# Engineering a Minibinder for a DUF4352 Protein

The target is a DUF4352 domain-containing protein from uncultured Acetatifactor sp.

Target sequence: MKIPRSYEEPQEETKDKYHVGDTWENKTLRMTYTSCYEFTEYNQYNAPADGNKIICAEFEFENIGSSDTTVMYTDFHGYADGYEVNQSYAPDGTGMDFSVKMSAGRKGTGKVAFEVPEGAQEIEIEFSPNFWTSENVIFVYE

Starting binder sequence: SDRRLYKEIFRILLRILRKAKRKELYDLADEVVDIFYEYVDRALEGDKNALRELYEIFMEILRAV

Every structure and binding outcome described here is computed rather than measured.

## Step 1: D30N

Against the target, the D30N variant is predicted to perform worse than its parent, the best design so far, which here is the starting binder. D30, in the binder's second helix, forms a salt bridge with target K101. Asparagine is similar in size but uncharged, and it hydrogen-bonds to target S99 instead. Binder K7 also loses its salt bridge to target E115 and its hydrogen bond to the target backbone at A47. The neutral bond probably cannot compensate for the lost charge pairing, and D30 stays.

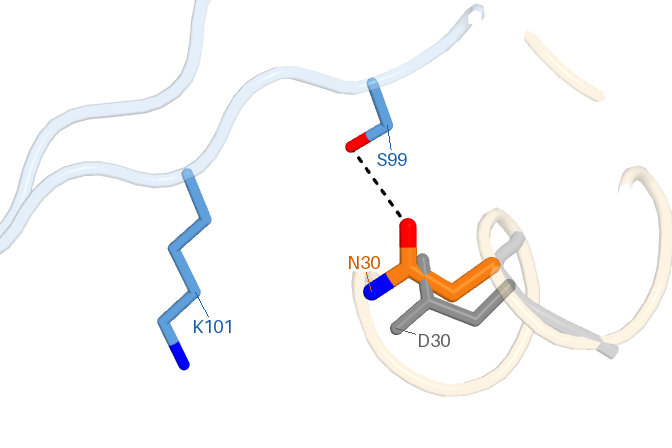
D30N is shown with the old side chain in gray, the new one in orange, and target S99 and K101 in blue. Dashes in these pictures mark polar contacts in a single prediction; the text follows the consensus of the predictions, so the two can differ.

## Step 2: L14V

Against the parent, L14V likely loses on predicted binding. From the binder's first helix, L14 reaches target Y73, T74 and Q87, whereas valine touches only T74. Binder L17 and R18 pick up contacts with target T74, but these do not rescue the variant. Valine appears too short to cover this patch, so leucine is retained.

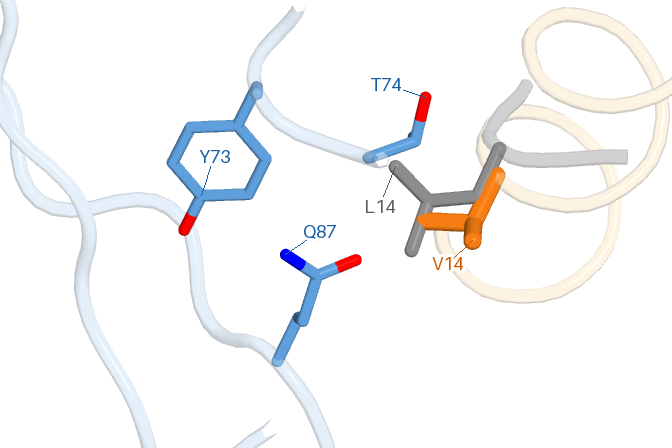
L14V is shown beside target Y73, T74 and Q87.

## Step 3: K21F

When K21F is introduced into the parent, predicted binding to the target declines. Binder K21 lies against target M72 and D75, forms a salt bridge with D75, and hydrogen-bonds to the target backbone at T70 and P129. Phenylalanine touches target T70, M72 and S99 but can make none of those polar bonds. The site seems to suit lysine's combination of a nonpolar stem and a charged tip, and the parent is kept.

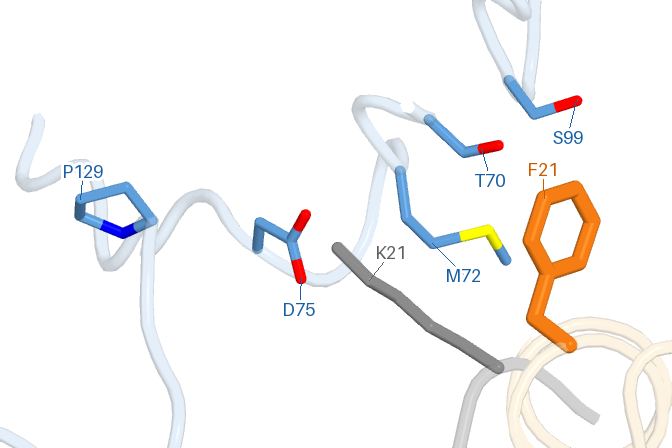
K21F is shown among target T70, M72, D75, S99 and P129.

## Step 4: Y37R

What Y37R does to modelled binding, relative to the parent, is improve it. Y37, in the binder's second helix, rests against target Y89, G95 and F98. Arginine gives up that packing and donates a hydrogen bond to the backbone of target M96. Loops often leave backbone carbonyls exposed, and satisfying one here may be worth more than the tyrosine's packing. The R37 variant becomes the parent.

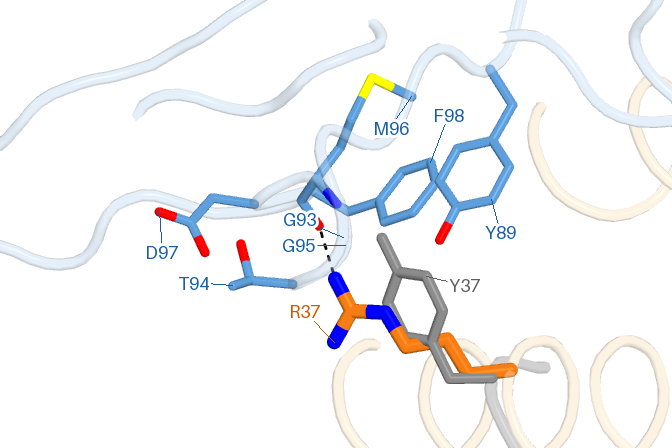
Y37R is shown with target Y89 and the stretch from G93 to F98.

## Step 5: Y26A

Bearing the Y26A substitution, the binder is predicted to bind the target far less strongly. In the parent, Y26 of the second helix covers target T70 and M72. Alanine makes no lasting contact, and the binder shifts on the target, with binder L14 parting from target Q87 and binder R18 from target T74. These losses on another helix suggest that the large ring helps set the orientation of the whole binder. Y26 is retained.

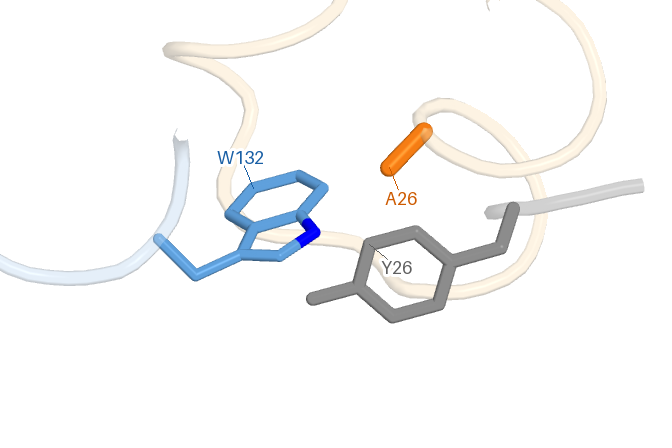
Y26A is shown with target W132, with the old binder superimposed on the new pose.

## Step 6: R3N

Against the target, the R3N variant is predicted to perform on par with the parent. R3, near the start of the binder's first helix, touches target Y45 and hydrogen-bonds to the target backbone at Q44. Asparagine bonds to the backbone of the same loop at Y45 and A47. The loop apparently accommodates either polar side chain about equally well. With no clear gain, the parent keeps R3.

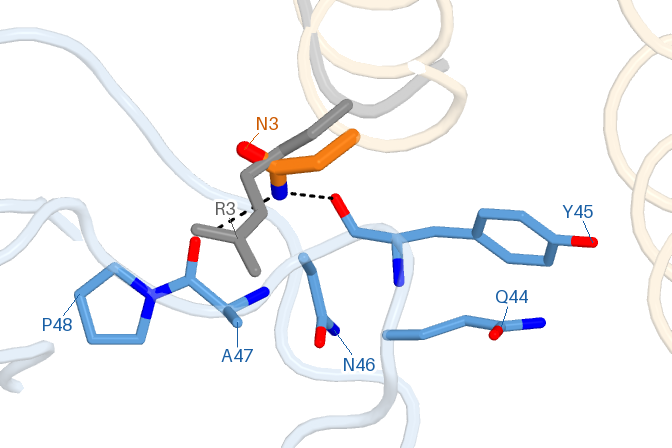
R3N is shown beside the target loop from Q44 to P48.

## Step 7: Y6F

Against the parent, Y6F likely wins on predicted binding. Y6, in the binder's first helix, sits against target Y45 and N46. Phenylalanine preserves these contacts and also meets target Y89, while binder R3 gains contact with target A47. The side chains differ only by a hydroxyl, which is costly to bury without a partner, so its removal plausibly lets the ring settle between the target's tyrosines. F6 is carried forward along with R37.

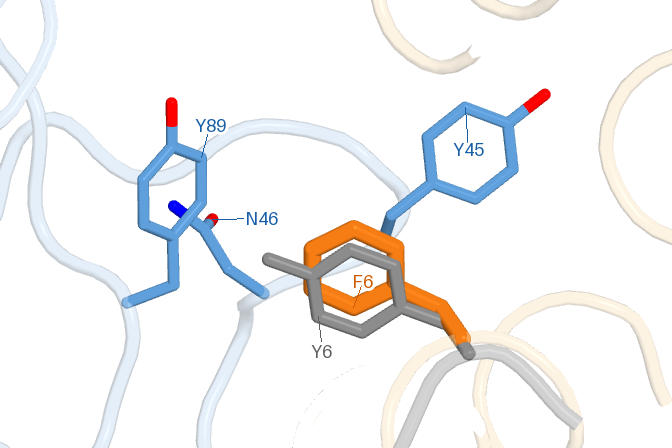
Y6F is shown with target Y45, N46 and Y89.

## Step 8: L14W

When L14W is introduced into the parent, computed binding declines. Tryptophan keeps the leucine's contacts with target Y73 and T74 but loses Q87, while binder F10 and L17 come into contact with target Y73. The broad, rigid indole may force adjustments in its neighbors without fitting the space as leucine does. The substitution is dropped.

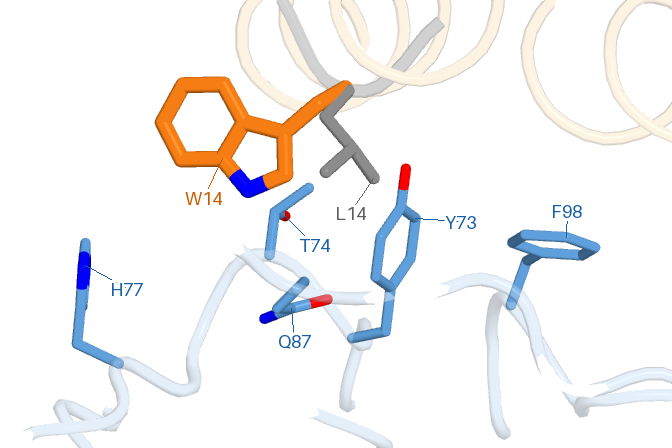
L14W is shown among target Y73, T74, H77, Q87 and F98.

## Step 9: R37H

Relative to the parent, the predicted effect of R37H is to improve binding. Histidine preserves the arginine's hydrogen bond to the backbone of target M96, adds a hydrogen bond to target Y89, and nestles against target Y89, G95 and M96. Its compact ring, whose nitrogens can donate or accept hydrogen bonds, seems to unite the close packing of an aromatic residue with the polar bonding this loop offers. The new parent carries F6 and H37.

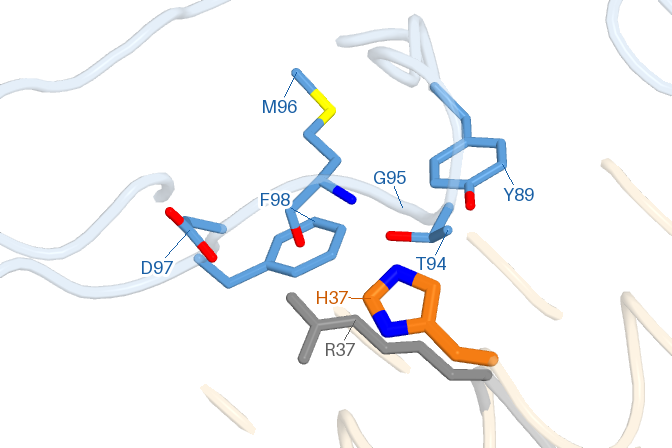
R37H is shown with target Y89 and the stretch from T94 to F98.

## Step 10: L17F

Bearing L17F, the binder is expected to bind the target less strongly. L17, in the binder's first helix, touches target M72 and F98, and phenylalanine has the same partners. The contacts therefore do not explain the decline, although a larger ring could be an awkward fit. L17 stays.

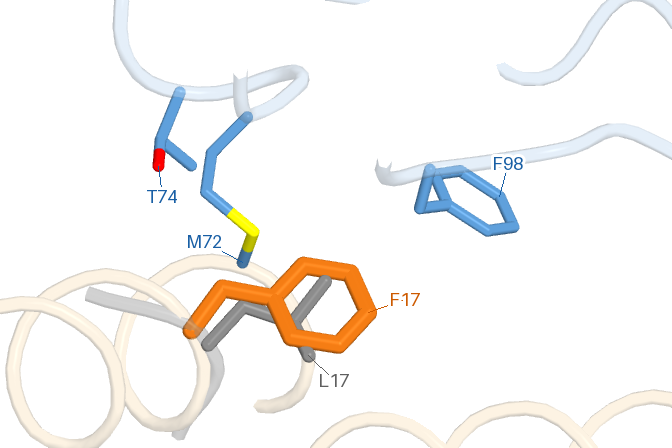
L17F is shown beside target M72, T74 and F98.

## Step 11: V33M

Against the target, the V33M variant is predicted to perform worse than the parent. V33, in the binder's second helix, leans on target F98. The longer methionine reaches target S99 as well, but binder H37, a helical turn away, loses its hydrogen bond to target Y89 and its packing against G95 and M96. The added reach appears to come at the neighbor's expense, and valine is kept.

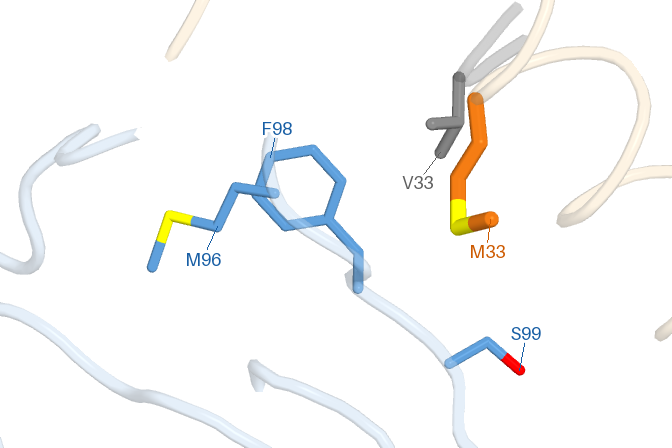
V33M is shown with target M96, F98 and S99.

## Step 12: F6Y

Against the parent, F6Y likely loses on predicted binding, and by a wide margin. With the hydroxyl restored, the ring still touches target Y45 and N46 but no longer Y89. Binder H37 also loses its packing against target G95 and M96 and its hydrogen bond to the M96 backbone. Because binder F6 and H37 both touch target Y89, they may be coupled through it, which could explain why this loss exceeds the gain in step 7. F6 remains.

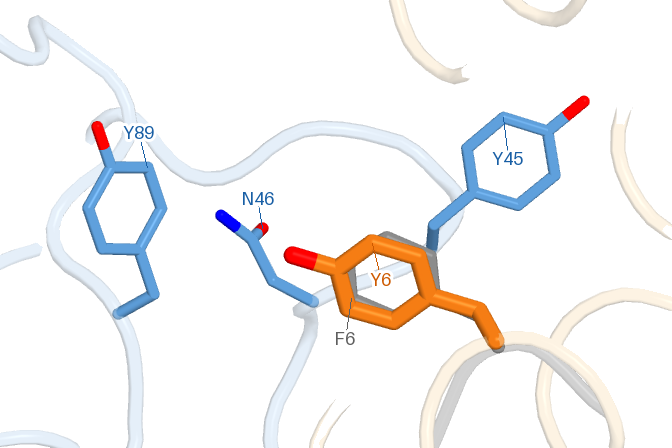
F6Y is shown beside target Y45, N46 and Y89.

## Step 13: L14F

When L14F is introduced into the parent, modelled binding declines. Phenylalanine retains the leucine's contacts with target Y73, T74 and Q87 and adds F98, yet binder H37 loses its hydrogen bond to target Y89. Valine, tryptophan and phenylalanine have now all fallen short here, which suggests that leucine's shape matters more than added hydrophobic surface. The parent is unchanged.

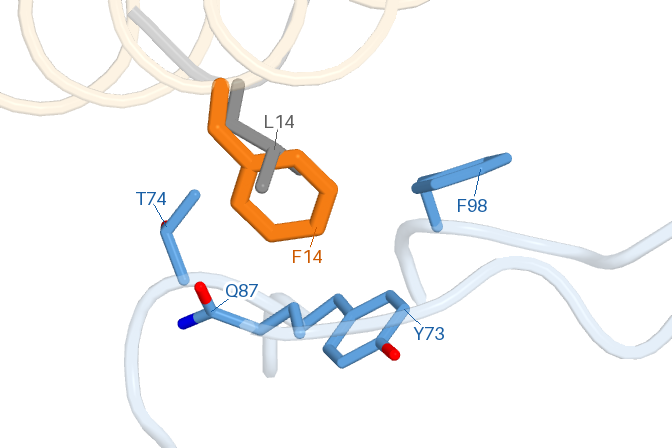
L14F is shown among target Y73, T74, Q87 and F98.

## Step 14: V33L

What V33L does to predicted binding, relative to the parent, is reduce it. Leucine touches target F98 as valine does, but the surrounding packing is rearranged. Binder F36 and H37 gain contact with that ring while binder L13 and L17 lose it, and binder F6 parts from target N46. As with methionine, extra bulk at position 33 seems to disturb other contacts, so V33 stays.

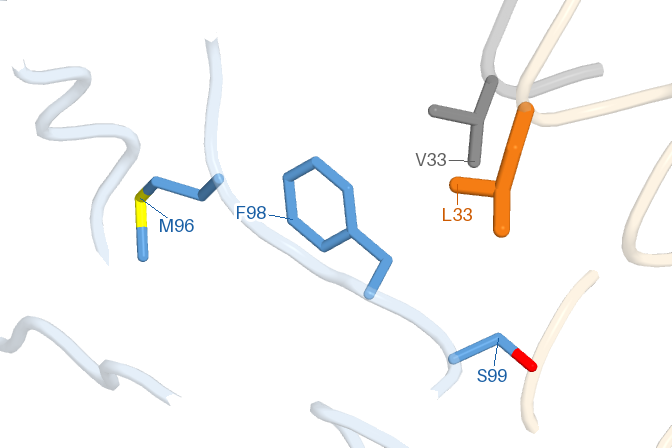
V33L is shown beside target M96, F98 and S99.

## Step 15: H37Y

Bearing H37Y, which restores the starting residue, the binder is predicted to bind less strongly. This time tyrosine does hydrogen-bond to the backbone of target M96, and it touches target Y89, G95 and F98. It lacks histidine's hydrogen bond to Y89, however, and its packing against M96. The backbone bond alone thus seems insufficient to account for histidine's advantage. H37 is retained.

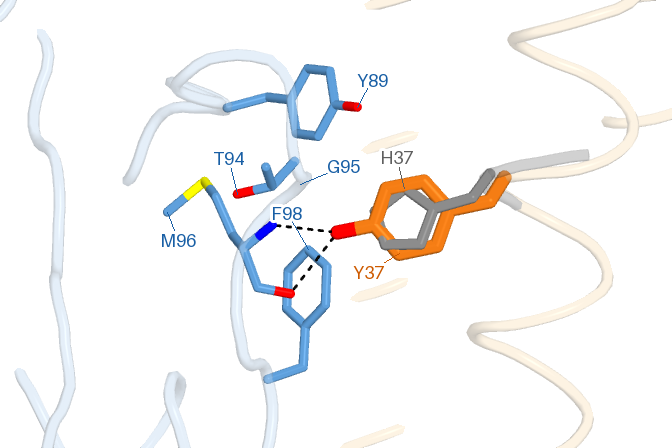
H37Y is shown with target Y89, T94, G95, M96 and F98.

## Step 16: F6R

Against the target, the F6R variant is predicted to perform far worse than the parent. Arginine still touches target Y45 and hydrogen-bonds to the target backbone at Q44, but it abandons N46 and Y89. Binder D2 and R3 lose their contacts with target Y45, and binder H37 loses its bond to the target backbone at M96. A flexible, charged chain appears to be a poor replacement for a nonpolar ring in these aromatic surroundings. The parent keeps F6.

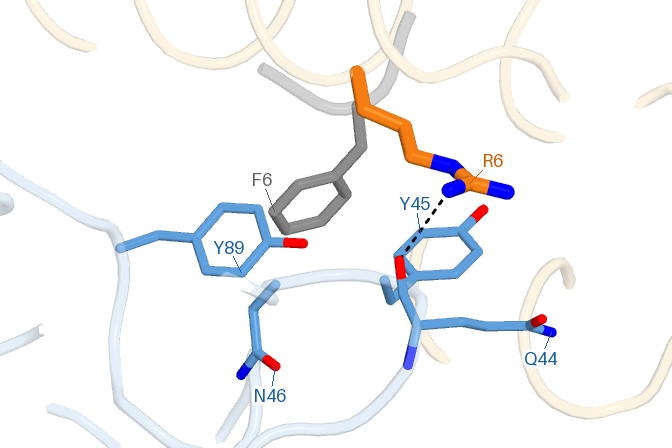
F6R is shown among target Q44, Y45, N46 and Y89.

## Step 17: F36Y

Against the parent, F36Y likely loses heavily on predicted binding. F36, in the binder's second helix, rests against target Y89, whereas tyrosine meets target F98 instead. The adjacent binder residue, H37, loses its packing against target G95 and M96 and its hydrogen bond to the M96 backbone. As at position 6, an added hydroxyl seems to draw a ring away from target Y89 and unsettle the histidine. F36 is kept.

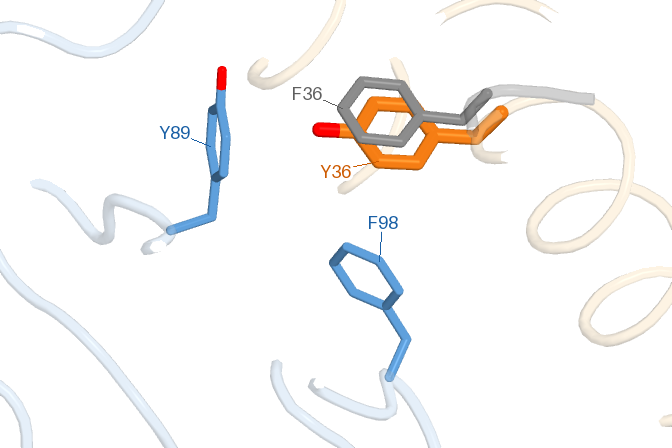
F36Y is shown with target Y89 and F98.

## The resulting design

The best design overall is the parent established in step 9. It differs from the starting binder by Y6F and Y37H, the latter reached by way of arginine. It is predicted to bind far better than the starting binder, and its interface is modelled with confidence.

Final binder sequence: SDRRLFKEIFRILLRILRKAKRKELYDLADEVVDIFHEYVDRALEGDKNALRELYEIFMEILRAV

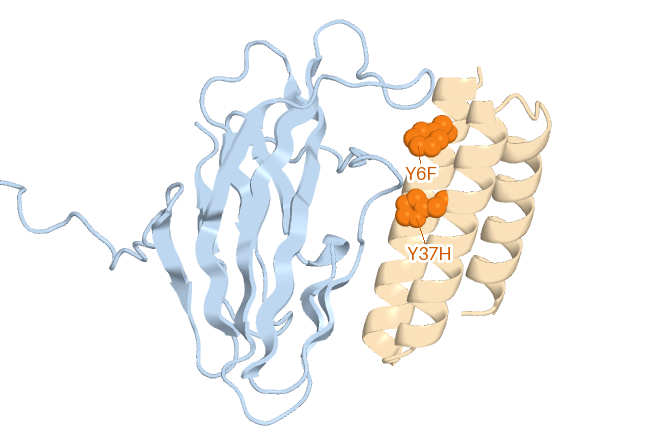
The final complex is shown with the target in pale blue, the binder in pale orange, and the side chains from Y6F and Y37H as orange spheres.

## What this target wants from a binder

The predictions favor an interface built around target Y45, Y89 and F98, all aromatic residues in loops. At target Y89 they favor phenylalanine at binder positions 6 and 36, together with histidine at 37, which hydrogen-bonds to both Y89 and the target backbone at M96. Around target F98 and the nearby M72, Y73 and T74, they favor aliphatic side chains of closely matched size: leucine at binder positions 14 and 17, and valine at 33. Binder F10, L13, A43, L44 and L51 also contact the target's aromatic residues, but their preferences are untested.

Elsewhere, the predictions favor keeping the large ring of binder Y26 against target T70, an acidic residue at binder position 30 opposite target K101, and a basic one at 21 opposite target D75. Binder position 3 accepts either arginine or asparagine.

The changes most strongly disfavored are a hydroxyl on the ring at binder position 6 or 36, arginine at 6, and alanine at 26. The predictions also argue against removing the charges at 21 and 30, shortening 14, or enlarging 14, 17 or 33. Several of these changes gain a contact locally while costing binder H37 part of its hold on the target, so each substitution is best judged by what happens across the whole interface.